Designing a nanobody against a DUF2577 family protein

The target is a DUF2577 family protein from Bacillaceae: MLQKRLHKEGGAISQLLQNIRQIGYNKVVDIEYGTVTSAQPELEVVLDTDSIPLDANDIVVAWQLGAHERITESGEVIRFRSALEVGDRVIVACMDQKQQWFLLDKVAD

The starting nanobody, numbered sequentially like the target, is: EVQLVESGGGLVQAGESLRLSCAASGSTSGIHKMGWYRQPPGKQREGVAAIISSGKIYYAESVKGRFAISKANAKNTVYLQMNSLRPEDTAVYYCKVQQPYIGYWGQGTQVTVSS

Predicted starting complex, target first:
Amino acid sequence: MLQKRLHKEGGAISQLLQNIRQIGYNKVVDIEYGTVTSAQPELEVVLDTDSIPLDANDIVVAWQLGAHERITESGEVIRFRSALEVGDRVIVACMDQKQQWFLLDKVAD
Amino acid sequence: EVQLVESGGGLVQAGESLRLSCAASGSTSGIHKMGWYRQPPGKQREGVAAIISSGKIYYAESVKGRFAISKANAKNTVYLQMNSLRPEDTAVYYCKVQQPYIGYWGQGTQVTVSS
Repeated sequence: MLQKRLHKEGGAISQLLQNIRQIGYNKVVDIEYGTVTSAQPELEVVLDTDSIPLDANDIVVAWQLGAHERITESGEVIRFRSALEVGDRVIVACMDQKQQWFLLDKVAD
Repeated sequence: EVQLVESGGGLVQAGESLRLSCAASGSTSGIHKMGWYRQPPGKQREGVAAIISSGKIYYAESVKGRFAISKANAKNTVYLQMNSLRPEDTAVYYCKVQQPYIGYWGQGTQVTVSS
């Protein structure tokens, strides 16, 4: 049983607002697989569900997947090349309403 | 915000042609990709063709050689010439316009190809 209205004072509108907060409005986010078809800087990724590639202007790449540097506690600089190579399988998040894409990580072999 | 106006759909017989157009208005600076998707009855929306600002063009394999995408930059308008239409091309066709990290969809135009 869904709990009875939290209180009758404030009526149906107060109860509705509380229900909305409890359930939450979520943006629809879909998680899809894709394949890298062109490496950075001219990145292209083809999703399994779409034959039109995502290009570098369409997709936000997680920082650790691109070229970057890390600094150890001892001060040593470690440089990493882009991890994205043609043929790589990747995990992509899509925000349905805004048509934004985020390249989250590679699929492990 | 970008507004899209699609036109050119309709009912045609197999083998005939249609030309779709989509005019973009509003905050159109930064558009780098314009294209067409379609949703056949009972199926998910699928990509058809796209053209990017460099002039590079992508086509779905099922339409290569029959469909041609083009754009009129001065009008922010993209066209889809659909030749040799088949019943399986029946779908609602949607214009899509992409700016960096945000895209816009048209309301769709019905294309029906009878045998």

All structures and effects described here are predictions from a structural model and have not been checked by experiment.

What happens when the binder's CDR3 loop takes Y101H and G103P? Tyr101 rests against target Asp58 and Val60 and has a backbone hydrogen bond to target Gln100, while Gly103 only grazes target Lys98 and Gln99. This variant is predicted to bind worse, so the starting design remains the baseline. His101 keeps Val60 and pairs its backbone with target Asn57, but binder His32 and Tyr37 lose hydrogen bonds to target Asp58 and Asp50. Proline restricts the backbone and may reshape the loop, though either change could be responsible.

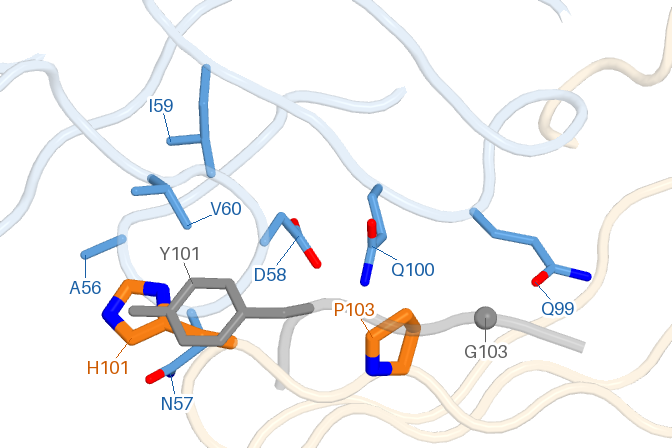
Y101H and G103P near target Asn57, Asp58, Val60 and Gln99, with old side chains in gray, new ones in orange and target residues in blue. Each close-up shows one of several predicted models, with close polar atoms joined by dashes; the discussion ignores those that don't recur across predictions.

How about I57L with G103H? Binder Ile57, in CDR2, has no lasting contact with the target, and Gly103 has almost none. Computed binding goes up, and both changes enter the baseline. Leu57 stays out of the interface, whereas His103 lies against target Asp58, Gln99 and Trp101, hydrogen bonds to the backbone of Asp58 and pairs its own backbone with that of Gln99. Filling this space with a polar ring plausibly helps, although the changes are not tested separately.

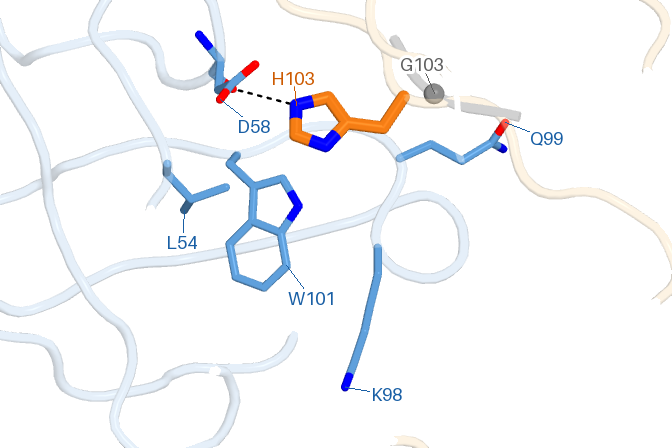
G103H beside target Asp58, Gln99 and Trp101.

What do Y58D and Y101D do? Binder Tyr58, in CDR2, hydrogen bonds to target Glu44 and leans on target Pro53. Tyr101 now covers target Asn57, Ile59 and Val60. Predicted affinity is far lower, and the baseline stands. No reliable bound arrangement emerges, so there are no new contacts to inspect. Replacing broad rings with short, negative side chains probably suits this acidic surface poorly.

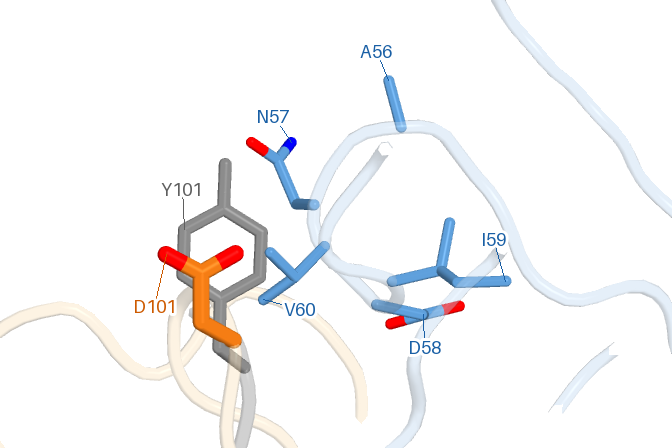
Y101D near target Asn57, Asp58, Ile59 and Val60.

Suppose the binder takes Y101T and H103A instead? Tyr101 spans target Asn57, Ile59 and Val60, and His103 meets target Asp58, Gln99 and Trp101. Computed binding is about the same, and neither change is kept. Thr101 still reaches Asp58 and Val60, while Ala103 retains the backbone pairing with Gln99 and touches Trp101. Backbone bonds and modest packing may therefore supply much of what this loop contributes.

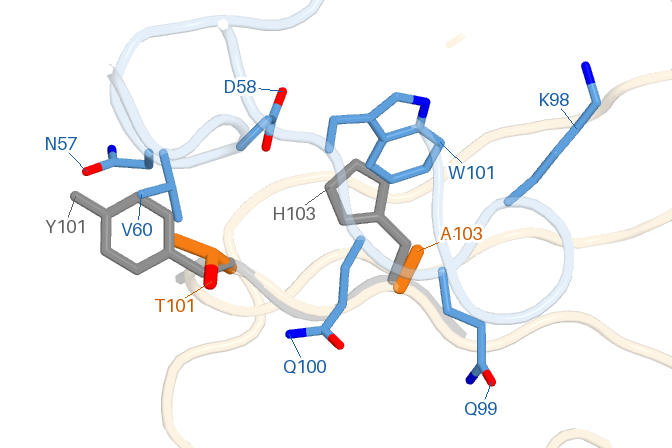
Y101T and H103A with target Asp58, Val60, Gln99 and Trp101.

Where do A50W and Y58H lead? In the binder's CDR2, Ala50 sits against target Ile52, and Tyr58 engages target Glu44 and Pro53. The pair is predicted to diminish binding sharply and is dropped. The model cannot place the binder with confidence. Tryptophan may be too large for alanine's space, and histidine may be too short to reach Glu44 as tyrosine does.

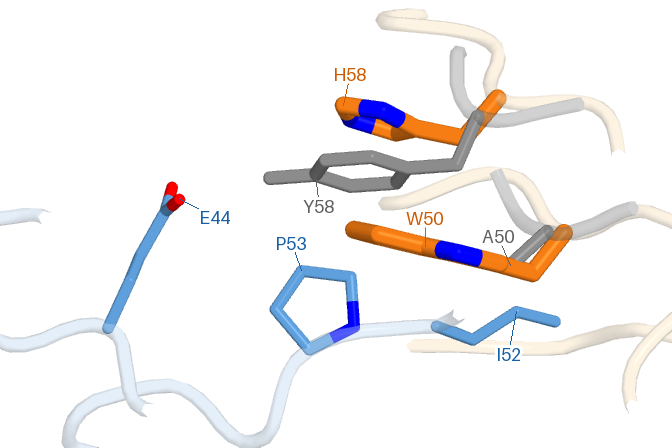
A50W and Y58H near target Glu44, Ile52 and Pro53.

And what of Y101W with H103F? Binder Tyr101 has a backbone bond to target Asn57, and His103 has hydrogen bonds to the backbones of target Asp58 and Gln99. Computed binding goes down, leaving the baseline in place. All those bonds disappear as the new tryptophan settles on target Val60 and Gln100 and the phenylalanine on target Lys98 and Gln99. Binder Lys33 also loses its salt bridge to target Asp55. The larger rings seem to displace the loop, trading hydrogen bonds for packing.

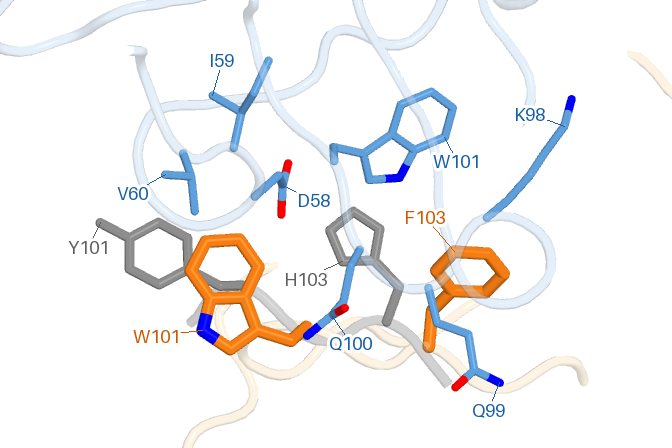
Y101W and H103F among target Asp58, Val60, Lys98, Gln99 and Gln100.

How does the binder respond to A50T and Y101F? Ala50 touches target Ile52, and Tyr101 lies along target Asn57, Ile59 and Val60. Predicted affinity is lower, so neither is adopted. Both new residues keep their predecessors' contacts, but binder Lys56 loses its salt bridge to target Glu44. Threonine's branched side chain might nudge CDR2, though the contacts do not clearly explain the decline.

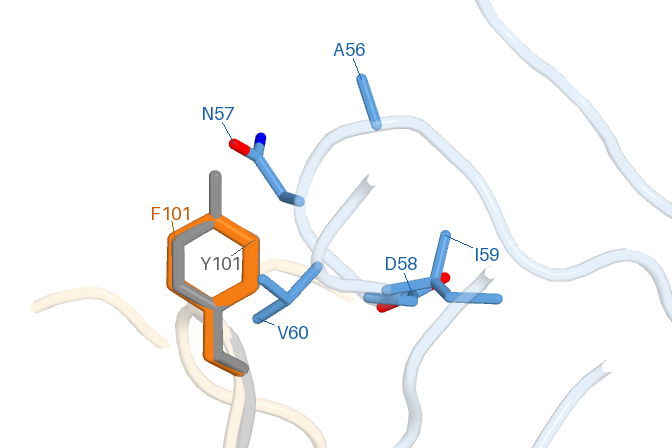
Y101F alongside target Asn57, Ile59 and Val60.

What follows from I52F and Y58A? The binder's own Ile52 just brushes target Asp55, while its Tyr58 contacts target Glu44 and Pro53. This variant is predicted to bind much worse and is set aside. It yields no trustworthy complex. Alanine can supply neither tyrosine's hydrogen bond nor its flat surface, and every variant that replaces Tyr58 fares this badly. Each carries another change too, so the tyrosine's importance remains an inference.

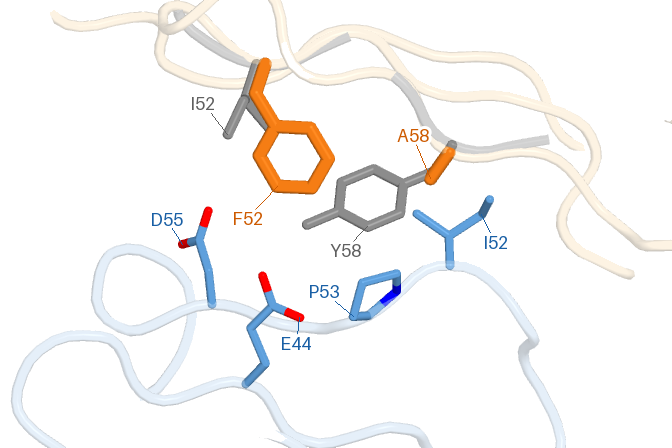
Y58A and I52F near target Glu44, Ile52, Pro53 and Asp55.

What about K56R together with Q98H? Binder Lys56, in CDR2, forms a salt bridge with target Glu44, and binder Gln98, in CDR3, hydrogen bonds to target Asp58. The pair is predicted to boost binding and joins the baseline. Arg56 preserves the salt bridge, and His98 keeps the hydrogen bond while also pressing against Asp58. Binder Tyr101 now touches that aspartate too, and His103 shifts its bond from the aspartate's backbone to its side chain. A closer fit around Asp58 may explain the gain, but neither change can be credited alone.

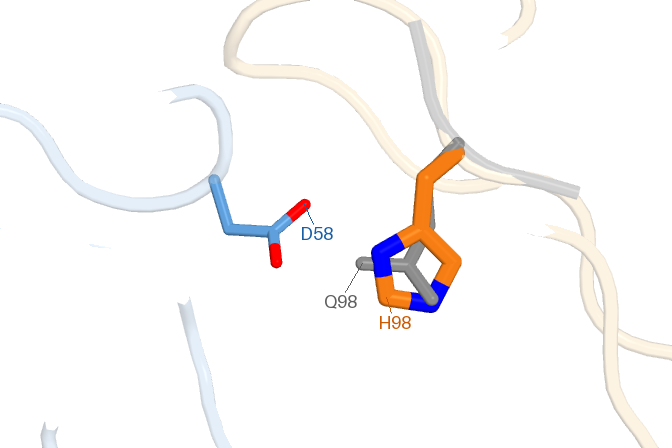
Q98H next to target Asp58.

Next, what comes of I52T and H98N? Binder Ile52 has no persistent target contact at this point, and His98 both bonds to and rests on target Asp58. Predicted affinity is higher, and this variant becomes the baseline. Thr52 makes no lasting contact either, Asn98 holds the hydrogen bond, and binder Ile102 regains a contact with target Gln99. A compact amide may let the loop settle more comfortably, though such small differences explain little.

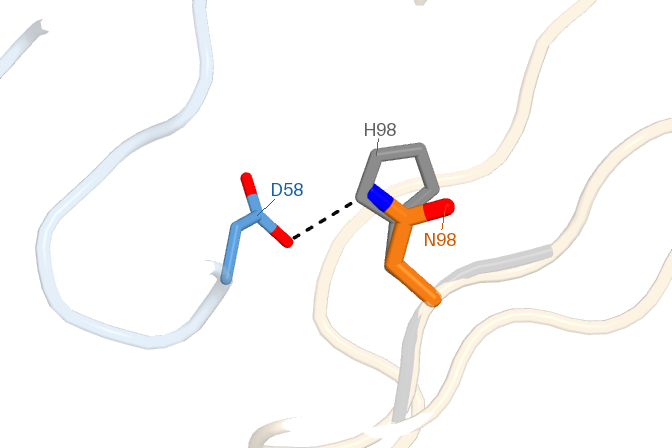
H98N next to target Asp58.

How do H32Q and H103R fare? Binder His32, in CDR1, touches target Asn57 and hydrogen bonds to target Asp58, while His103 bonds to both Asp58 and target Gln99. Computed binding falls steeply, and the baseline is retained. No dependable docked structure results. Arginine might seem a natural partner for aspartate, but its length could crowd this site, and altering both histidines at once may disrupt the network around Asp58.

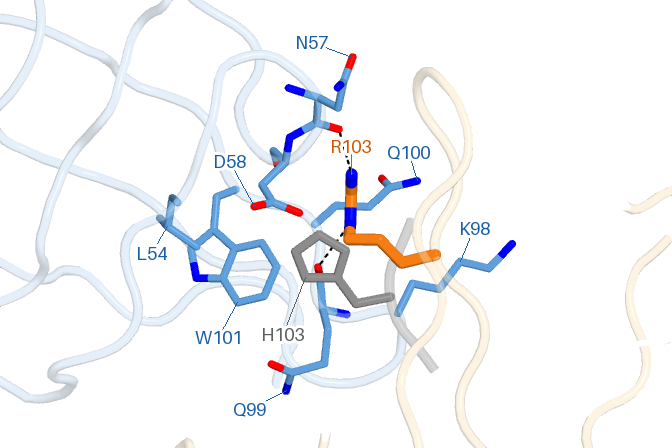
H103R near target Asp58, Gln99 and Trp101.

What if the changes are A50Y and Y101E? Binder Ala50 abuts target Ile52, and Tyr101 stretches across the target from Asn57 to Val60. Predicted affinity is much lower, and both are discarded. Tyr50 still meets Ile52, but binder Tyr58 loses its hydrogen bond to target Glu44. Glu101 keeps the backbone bond to Asn57 yet rests only on Val60. Crowding at position 50 and a negative charge near target Asp58 are both plausible causes.

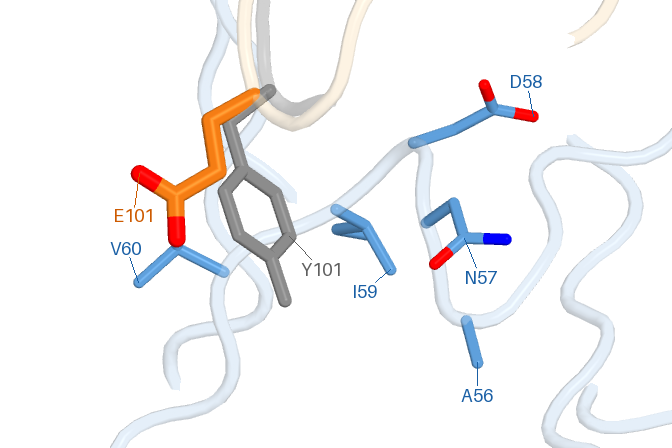
Y101E beside target Asn57, Asp58 and Val60.

What is the effect of Y101F with I102M? Binder Tyr101 covers target Asn57 through Val60, and Ile102 lies against target Gln99 and Gln100. Computed binding is essentially unchanged, so the baseline stays. Phe101 reproduces the tyrosine's contacts, and Met102 keeps only Gln100. The tyrosine hydroxyl thus appears dispensable, which hints that A50T was the costly change when Y101F appeared earlier.

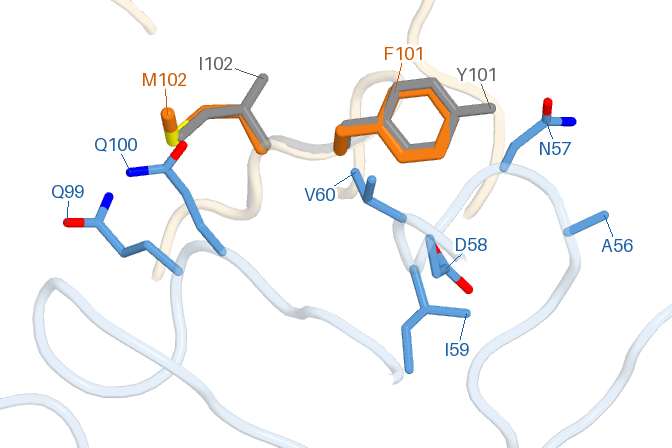
Y101F and I102M along target Asn57 to Val60, Gln99 and Gln100.

And if the binder takes H32T and R56N? His32 contacts target Asn57 and Asp58, and Arg56 forms the salt bridge to target Glu44. The variant is predicted to bind about as well as the baseline and is not carried forward. Thr32 touches only Asn57, and Asn56 has no stable contact. Both lost bonds are apparently expendable, perhaps because binder Tyr58 can still serve Glu44 and several other residues surround Asp58.

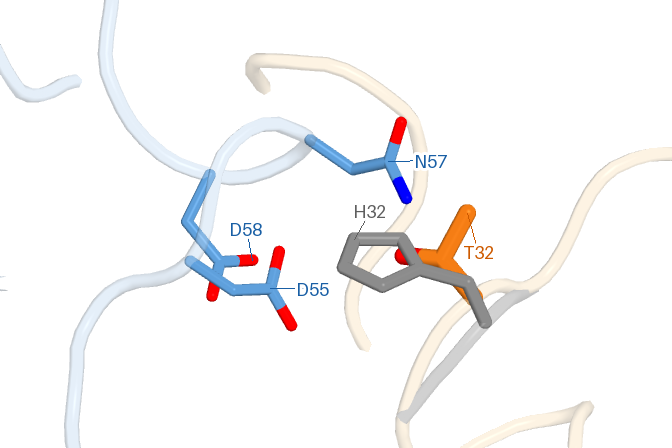
H32T near target Asp55, Asn57 and Asp58.

What happens with R56K and I102L? Binder Arg56 pairs with target Glu44, and Ile102 touches target Gln99 and Gln100. Predicted affinity holds roughly level, and the baseline is kept. Lys56 makes the same salt bridge, while Leu102 contacts Gln100 alone. Either positive side chain seems to serve, and position 102 appears tolerant of similar hydrophobic shapes.

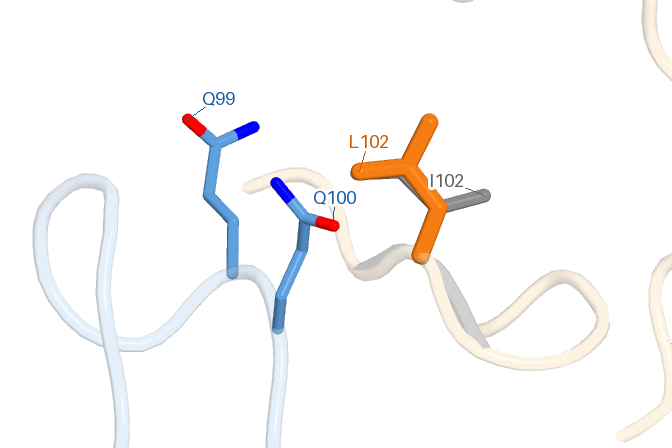
I102L beside target Gln99 and Gln100.

How about Y101L and Y104W? Binder Tyr101 lies over target Asn57 through Val60, whereas Tyr104 only skims target Gln99. Computed binding shows little difference, and neither change is taken up. Leu101 keeps the backbone bond to Asn57 and rests on Asp58, Ile59 and Val60, while Trp104 stays at the margin. This suggests that position 101 can do its job without an aromatic ring.

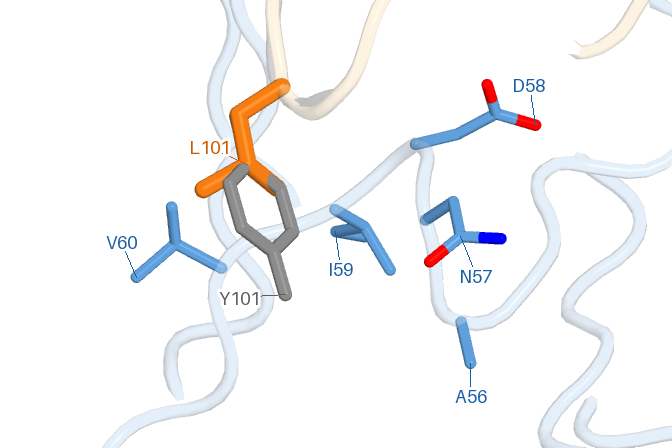
Y101L against target Asn57, Asp58, Ile59 and Val60.

The best design carries I52T, K56R, I57L, Q98N and G103H, and is predicted to bind far better than the starting nanobody, with a confidently modelled interface. Its sequence is: EVQLVESGGGLVQAGESLRLSCAASGSTSGIHKMGWYRQPPGKQREGVAAITSSGRLYYAESVKGRFAISKANAKNTVYLQMNSLRPEDTAVYYCKVNQPYIHYWGQGTQVTVSS

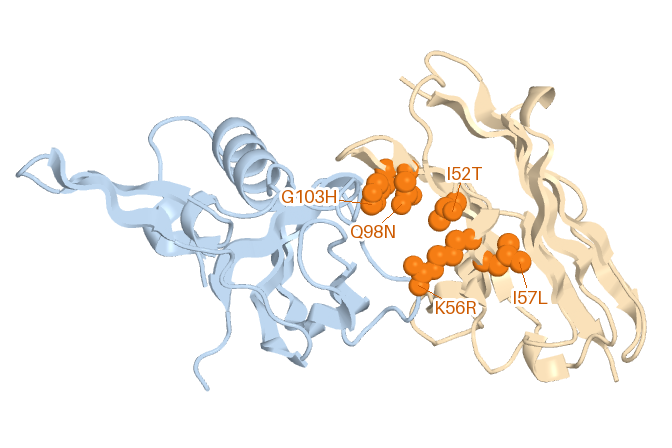
The final complex, with the target in pale blue, the binder in pale orange and side chains that differ from the start as orange spheres.

So what does this target want from a binder? The predictions favor hydrogen bond donors and positive charge around its acidic loop. Binder Lys33 forms salt bridges with target Asp55 and Asp58, while binder His32, Asn98 and His103 also bond to Asp58. Binder Tyr37 meets target Asp50 and Ile52, although neither it nor Lys33 was varied. Nearby, the predictions favor a small alanine at binder position 50 against target Ile52, and tyrosine at binder position 58 to reach target Glu44 and Pro53. The positive charge at binder position 56 appears optional.

In CDR3, the predictions favor backbone pairing with target Asn57 and Gln99, supported by an uncharged side chain such as tyrosine, phenylalanine or leucine at binder position 101, a hydrophobic one at 102, and histidine or the smaller alanine at 103. With the caution that changes always came in pairs, they argue against enlarging binder position 50, replacing Tyr58, putting negative charge at 101, or placing proline, phenylalanine or arginine at 103.